Substitutions in an antibody Fv modelled against a HicA family toxin

Target, a type II toxin-antitoxin system HicA family toxin from Phreatobacter sp. (possibly one domain): MGRAAKLMAAARSGSSLSFRDFEALLAACGFRLRATSGSHRLWKHEGSGVKLSVQSDGKDAKRYQIRQFLAIVDTHDLTLDER

Starting Fv: VH: QVQLPESGPRLVKPSETLSLTCSVSGESISRDGNDWTWIRQHPGKGLEWIGNIYYNGRTFYSPSLKTRLTISIDTSKNQFYLRLNSATAADTAVYYCARELDLDDGKYNEDSGLGVWGQGTTVTVSS VL: DIVMTQSPLSLPVTPGEPASISCRSSQSRSQLLLQIIVDWYLQKPGQSPQLLIYLTSNRASGVPDRFSGSGSGTYFTLKISRVEAEDVGVYYCMQDMQVPYTFGQGTKVEIK

Co-folded model of the target and the binder:
Amino acid sequence: MGRAAKLMAAARSGSSLSFRDFEALLAACGFRLRATSGSHRLWKHEGSGVKLSVQSDGKDAKRYQIRQFLAIVDTHDLTLDER
Amino acid sequence: QVQLPESGPRLVKPSETLSLTCSVSGESISRDGNDWTWIRQHPGKGLEWIGNIYYNGRTFYSPSLKTRLTISIDTSKNQFYLRLNSATAADTAVYYCARELDLDDGKYNEDSGLGVWGQGTTVTVSS
Amino acid sequence: DIVMTQSPLSLPVTPGEPASISCRSSQSRSQLLLQIIVDWYLQKPGQSPQLLIYLTSNRASGVPDRFSGSGSGTYFTLKISRVEAEDVGVYYCMQDMQVPYTFGQGTKVEIK
């Protein structure tokens, strides 16, 4: 159905996400890319003020960063934003 | 280029409202991604984050101050404001406004952190 | 709230010598084991604070290369490879990863 909803389900199931898909999921949850430095990419959720630093592991997102994202989603009751 | 002069009364009586203005010059306060911040520093002490307001009007406040605190923005005047109700002597401090650099300029590796600061204004709360 | 604790709070130095300041973040239930990144600020005597290091290790524009930042997790370090007289002032670490944003207590660097 919705691409963002499929990515969220994959993240929650413990499946690997490509780094590109993980950043698409961040964007769909209302995060915006704030800063980059080397391989580090800092995302900010403007609705909650929370930031998350992400860094790729080859083509894949790092598992612990996906878990940090899910914890933020649950703690702040974040929802998918179609925009 | 970007400057953030603070202004407002330097003496405030206890129980009155502390009101400050940060006047932004050199760019539009409503530019996408801009994040506008108030910081204070008590005499002889360190820096304390008070709160911020985003270009779109969203605010975040220090929990210790949020019941008395309002931060607002006026895009037509290119200004943002601090109002702190029920002032006490504990609110005596130097007040700074600051801006995080934004990503819309595209080329700055400095788009995190408070890259631009005002000169600070001392507010004394005293009878 | 994430508490930032700096050490030392006072750092007398001799010009030409190295200096090192540490900053440790507390963890809270709202962090959920979140990794922290820090920014560093210098407030020279009589001046507004100025950004020195952002994203833990990046020098802000115009900052000399004798300044370096490092760290990960909850422990961060600012180093000055050779202190100069103009480096005196109070150094602050800051986290702005999670509201409320918090500063360390400050480290006063002064010539002994």

The site centres on the target's strands at Arg32–Ser37, Leu42, Lys44 and Gly49–Ser53, together with the Glu46–Ser48 loop and a helix bearing Gln68. It mixes basic side chains with exposed backbone and small nonpolar patches. Antibody residues are marked heavy or light and numbered sequentially along each chain; other residues belong to the target. All structures and outcomes are computed predictions, with no binding measurements behind them. Each design is built on and compared with the incumbent, the best design so far.

Design 1. Heavy glycine 33 to glutamine, light methionine 97 to isoleucine and light tyrosine 101 to arginine together make the modelled interface deteriorate. In the incumbent, heavy Gly33 hydrogen-bonds through its backbone to Arg34, light Met97 lies against Leu42, Lys51 and Leu52, and light Tyr101 bonds to the Gly49 backbone. No reliable pose emerges, so the cause cannot be singled out.

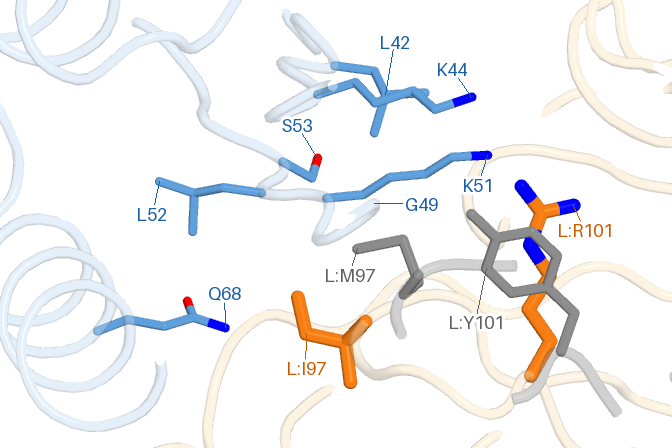
Light methionine 97 to isoleucine and tyrosine 101 to arginine near Leu42, Gly49 and Lys51, with old side chains gray, new ones orange and target residues blue. Here and below, any dashes link polar atoms that lie close in one sampled model; the text follows the consensus of the predictions, so the two can differ.

Design 2. With heavy glutamate 110 to tyrosine and light tyrosine 54 to tryptophan, the modelled interface is essentially unchanged. Neither original residue contacts the target steadily, nor does heavy Tyr110. The larger ring of light Trp54, a framework residue, reaches Ser37 without evident benefit.

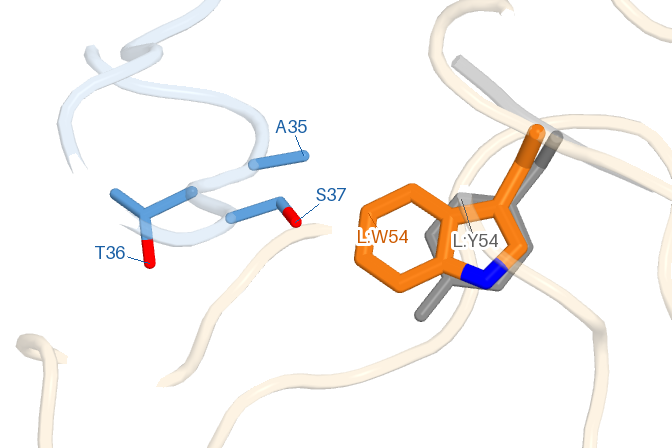
Light tyrosine 54 to tryptophan beside Ala35, Thr36 and Ser37.

Design 3. Heavy leucine 101 to phenylalanine, leucine 103 to tyrosine and serine 112 to glycine leave the modelled interface about level. In CDR-H3, heavy Leu101 had made a backbone hydrogen bond to Arg34, and heavy Leu103 had covered Leu33–Ala35. Their aromatic replacements only graze this strand, and heavy 112 stays marginal. New contacts from heavy Asp102 to Lys44 and light Leu55 to Ser37 may compensate.

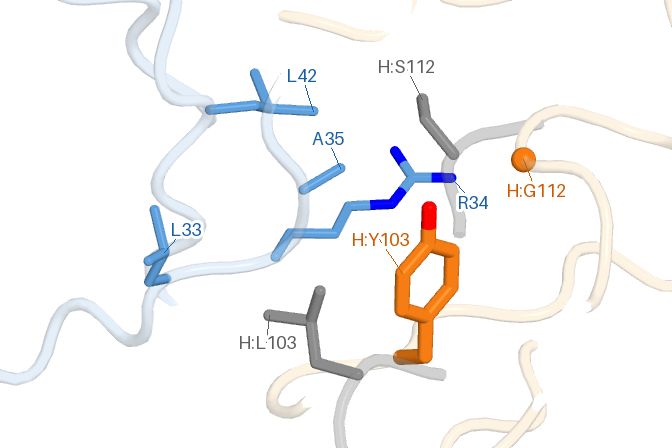
Heavy leucine 103 to tyrosine and serine 112 to glycine near Leu33, Arg34, Ala35 and Leu42.

Design 4. The substitutions are heavy phenylalanine 60 to asparagine and glutamate 100 to alanine, and the modelled interface deteriorates. Heavy Phe60 had rested on Gly47–Gly49, while heavy Glu100 formed salt bridges with both Lys44 and Lys51. The variant cannot be placed with confidence; losing the nonpolar cover, the charge pairing or both could account for that.

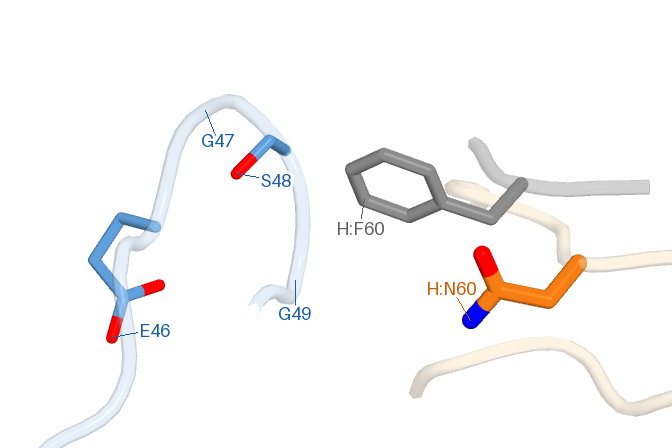
Heavy phenylalanine 60 to asparagine beside Glu46–Gly49.

Design 5. Heavy leucine 101 to phenylalanine, now alone, makes little difference to the modelled interface. Its backbone bond to Arg34 disappears and heavy Leu103 leaves Leu33 and Arg34, while light Ile37 and light Leu55 gain packing. Contacts appear to be redistributed with no net gain.

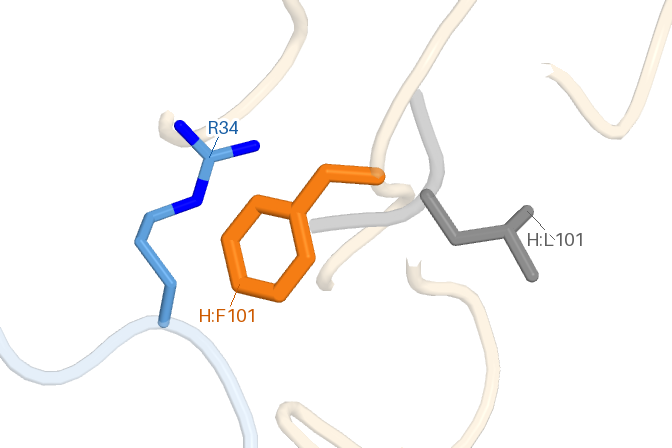
Heavy leucine 101 to phenylalanine near Arg34.

Design 6. After heavy glycine 33 to aspartate, the modelled interface holds about steady. An acid might be expected to suit the nearby arginines, but this CDR-H1 aspartate finds no lasting partner, and the backbone bond to Arg34 goes. Heavy Tyr55 also loses Arg32 and Glu46, while light Val99 gains Gly49.

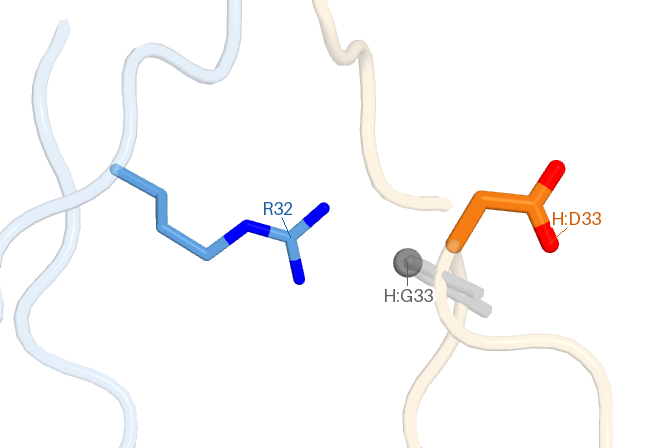
Heavy glycine 33 to aspartate near Arg32.

Design 7. Combining heavy aspartate 35 to glutamate, arginine 58 to isoleucine and leucine 103 to glycine causes the modelled interface to deteriorate. The substitutions lengthen the acid paired with Lys44, remove a hydrogen-bond donor to the Gly47 backbone and delete the side chain over Leu33–Ala35. Any could matter, and the pose is too uncertain to tell.

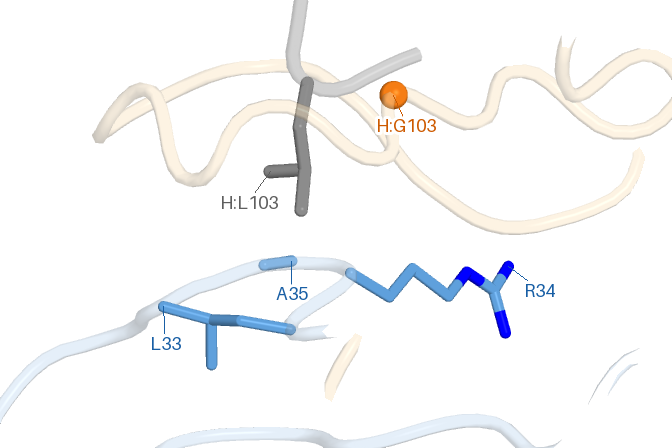
Heavy leucine 103 to glycine beside Leu33, Arg34 and Ala35.

Design 8. Heavy phenylalanine 60 to methionine is enough by itself to make the modelled interface deteriorate. No dependable pose remains. Both residues are nonpolar, so the inference is that shape matters at this CDR-H2 position: a flexible, unbranched chain may settle poorly on Gly47–Gly49, which offer little side chain to grip.

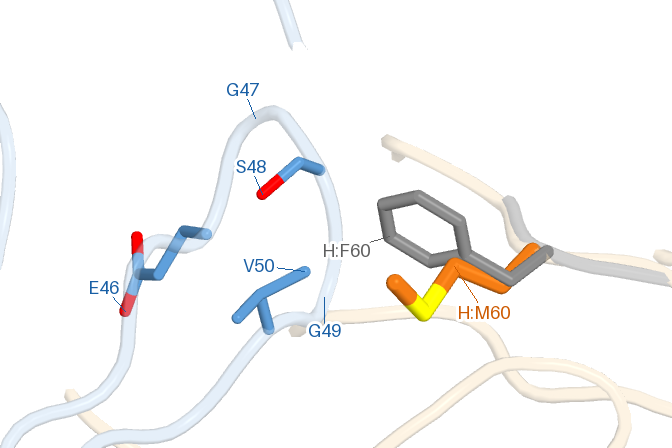
Heavy phenylalanine 60 to methionine near Glu46–Val50, with the variant laid onto the earlier design's pose.

Design 9. Light asparagine 58 to aspartate leaves the modelled interface roughly on a par with the incumbent, although the pose is uncertain. The CDR-L2 asparagine had hydrogen-bonded to Ser37. Aspartate could accept a bond from the same hydroxyl, but whether it does is unresolved.

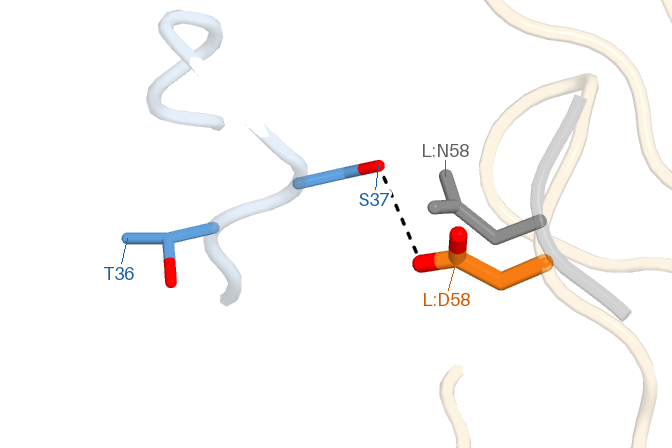
Light asparagine 58 to aspartate beside Thr36 and Ser37.

Design 10. Under heavy glycine 33 to glutamate, heavy leucine 103 to tyrosine and light methionine 97 to glutamine, the modelled interface deteriorates. No trustworthy pose is found. Related changes at the two heavy positions were tolerated in designs 3 and 6, which casts suspicion, without proof, on replacing the methionine between Leu42 and Leu52 with a polar amide.

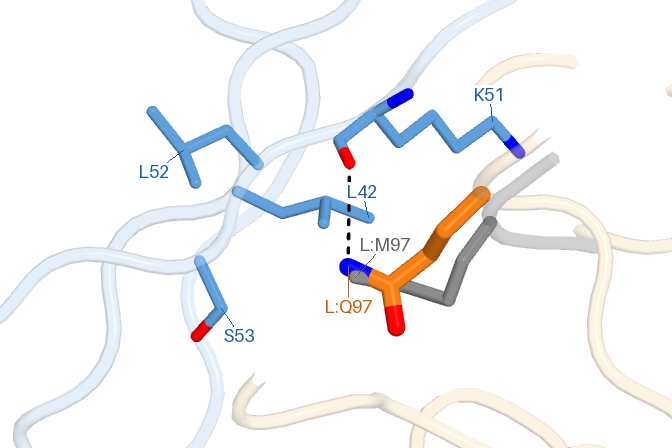
Light methionine 97 to glutamine among Leu42, Lys51, Leu52 and Ser53.

Design 11. Light aspartate 96 to asparagine improves the modelled interface, and this design becomes the incumbent. The CDR-L3 salt bridge with Lys51 dwindles to a slight contact, and heavy Leu103 loses some packing. However, three heavy-chain salt bridges appear: heavy Asp32 with Arg34, heavy Asp102 with Lys51 and heavy Asp104 with Arg32. Neutralizing one acid may free Lys51 for another partner and let the heavy loops settle against the basic strands.

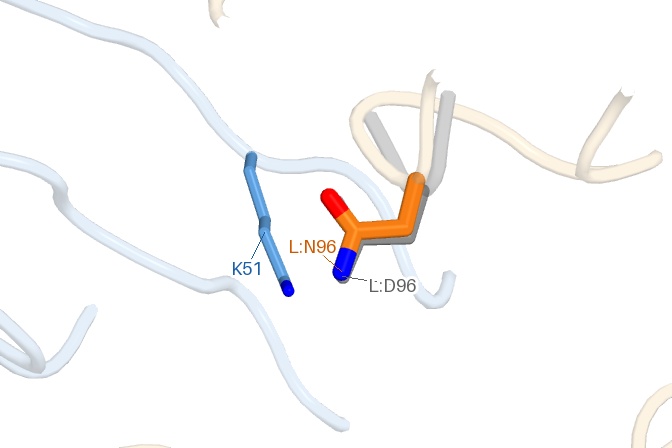
Light aspartate 96 to asparagine beside Lys51.

Design 12. Heavy aspartate 105 to asparagine, light leucine 32 to phenylalanine and light isoleucine 37 to threonine produce no clear change in the modelled interface. In CDR-L1, light Phe32 trades the leucine's contact with Gln68 for Ala71 and Ile72, while the smaller light Thr37 nearly loses Ser53. Heavy 105 remains peripheral. The gains and losses may cancel.

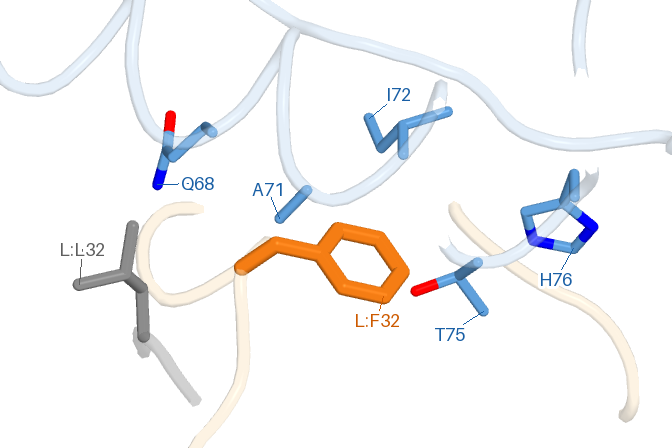
Light leucine 32 to phenylalanine near Gln68, Ala71 and Ile72, with the old binder laid onto the new pose.

Design 13. With heavy aspartate 32 to glutamate and phenylalanine 60 to serine, the modelled interface deteriorates sharply. Heavy Asp32 had bridged Arg32 and Arg34, a geometry that a longer acid may not reproduce. Serine is also small and polar for covering Gly47–Gly49. Without a credible pose, the two effects cannot be separated.

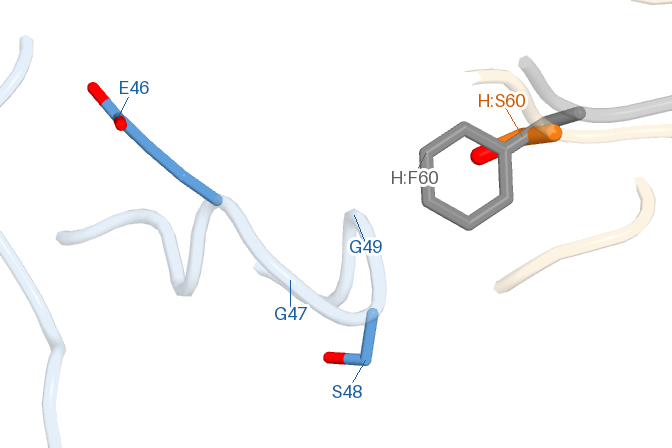
Heavy phenylalanine 60 to serine beside Glu46–Gly49.

Design 14. Heavy phenylalanine 60 to leucine, light tyrosine 54 to tryptophan and light valine 99 to proline improve the modelled interface greatly, and all three pass into the new incumbent. The pose shifts. Heavy Leu60 rests on Ser48 alone, and light Trp54 meets Ser37. Light Pro99 lies against Gly49 and Val50, where valine only brushed Gly49. Heavy Tyr54 moves its hydrogen bond from Lys44 to Arg32, and heavy Asp32 releases Arg34. A compact, branched leucine and a rigid proline plausibly fit this turn well together, but no substitution is isolated; the tryptophan brought no gain in design 2.

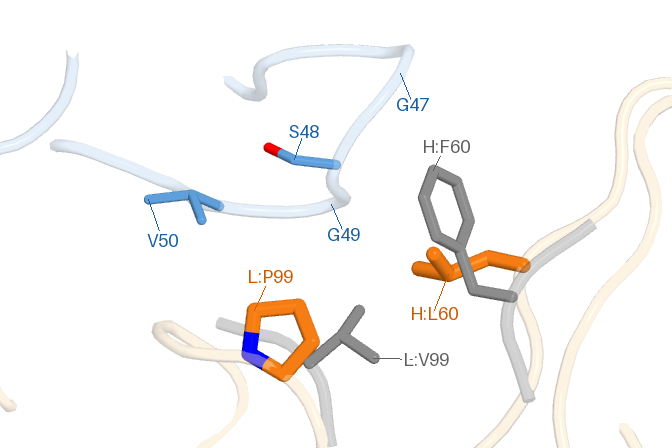
Heavy phenylalanine 60 to leucine and light valine 99 to proline around Gly47–Val50, with the old binder laid onto the new pose.

Design 15. Heavy leucine 103 to serine, light leucine 55 to isoleucine and light proline 99 to asparagine bring a steep deterioration of the modelled interface. Heavy Ser103 exchanges packing on Arg34 for a backbone hydrogen bond, and light Ile55 retains Leu42. Light Asn99 gives up Gly49 and Val50 and merely skims Ser48, while light Gln35 loses Leu52 and Ser53. Reduced nonpolar packing at two sites is a likely explanation.

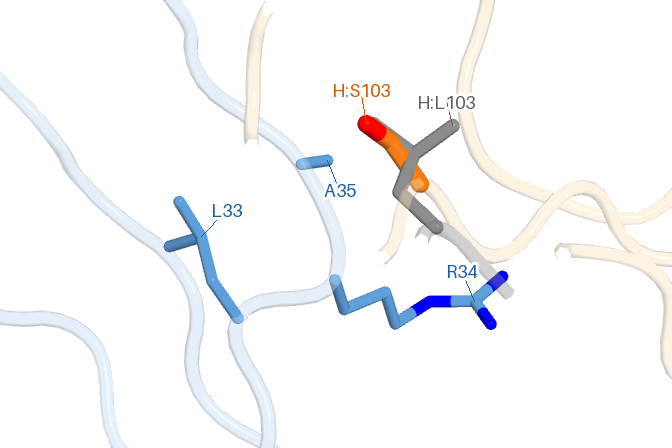
Heavy leucine 103 to serine beside Leu33, Arg34 and Ala35.

Design 16. Following heavy asparagine 34 to serine and glutamate 110 to tyrosine, the modelled interface improves, and both are carried forward. Heavy 34 has no steady target contact before or after, and heavy Tyr110 only just reaches Ala35 and Thr36, so direct contacts explain little. The effect may be indirect: heavy Gly33 regains its backbone bond to Arg34 and heavy Tyr54 returns to Lys44, although heavy Glu100 loses a salt bridge with Arg34.

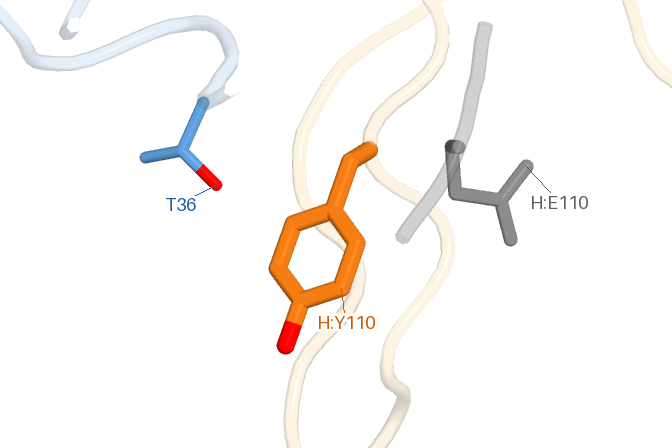
Heavy glutamate 110 to tyrosine near Thr36.

Design 17. On changing heavy asparagine 56 to lysine, the modelled interface deteriorates. The asparagine lay just within reach of Glu46, but lysine forms no steady contact with that acid or any other target residue. Heavy Asp32, Gly33 and Tyr54 lose their bonds to Arg32, Arg34 and Lys44, respectively, with heavy Tyr54 turning to Arg32. An unpaired positive charge may unsettle the loops facing this basic surface.

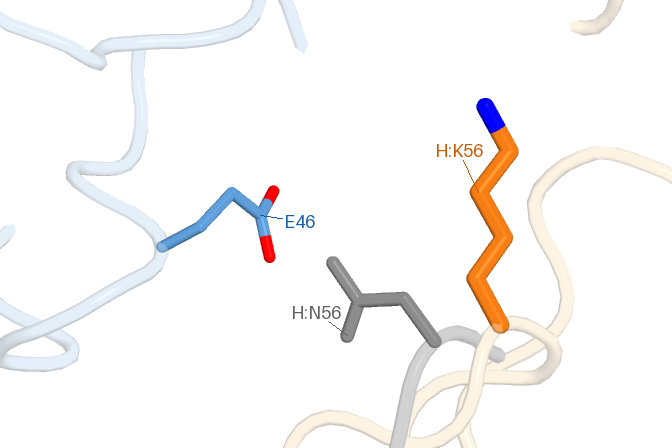
Heavy asparagine 56 to lysine near Glu46.

Design 16 is the best overall, with a confidently modelled interface much improved over the start. It carries heavy Ser34, Leu60 and Tyr110 and light Trp54, Asn96 and Pro99.

Final Fv: VH: QVQLPESGPRLVKPSETLSLTCSVSGESISRDGSDWTWIRQHPGKGLEWIGNIYYNGRTLYSPSLKTRLTISIDTSKNQFYLRLNSATAADTAVYYCARELDLDDGKYNYDSGLGVWGQGTTVTVSS VL: DIVMTQSPLSLPVTPGEPASISCRSSQSRSQLLLQIIVDWYLQKPGQSPQLLIWLTSNRASGVPDRFSGSGSGTYFTLKISRVEAEDVGVYYCMQNMQPPYTFGQGTKVEIK

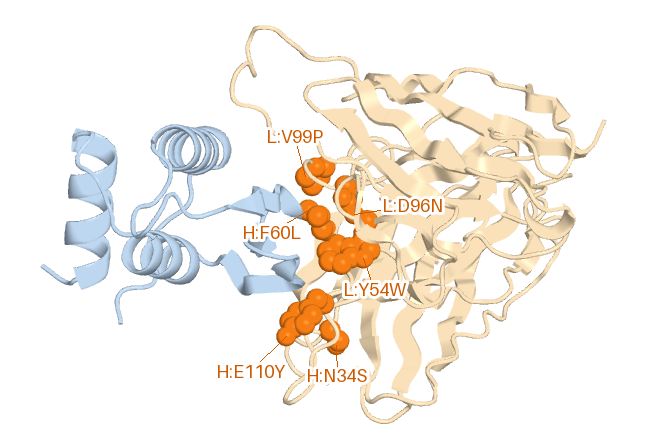
The final complex, with the target pale blue, the binder pale orange and side chains that differ from the start as orange spheres.

The predictions favor a binder that meets the target's basic residues with well-placed acids: heavy Asp32 at Arg32, heavy Asp102 at Arg34, heavy Asp35 at Lys44, and heavy Glu100 at Lys44 and Lys51. More negative charge is not automatically better, since light 96 does better as a neutral asparagine, whose backbone bonds to Lys51 in the final model.

Nonpolar side chains carry the other main contacts: heavy Leu103 along Leu33–Ala35, light Met97 between Leu42 and Leu52, light Leu55 on Leu42, and the compact heavy Leu60 and light Pro99 around Ser48–Val50. Heavy Leu103 and light Met97 also pair backbone to backbone with the target's strands. Polar groups complete the site, with heavy Tyr54 bonding to Lys44, light Asn58 to Ser37, and heavy Tyr54, light Gln35 and light Tyr101 to exposed backbone.

The models argue against methionine at heavy 60 and lysine at heavy 56. With less certainty, because these changes came only in combinations, they also disfavor polar residues at heavy 60, light 97 or light 99, stripping heavy 103 of its bulk, lengthening heavy Asp32 or Asp35, and removing the charge of heavy Glu100.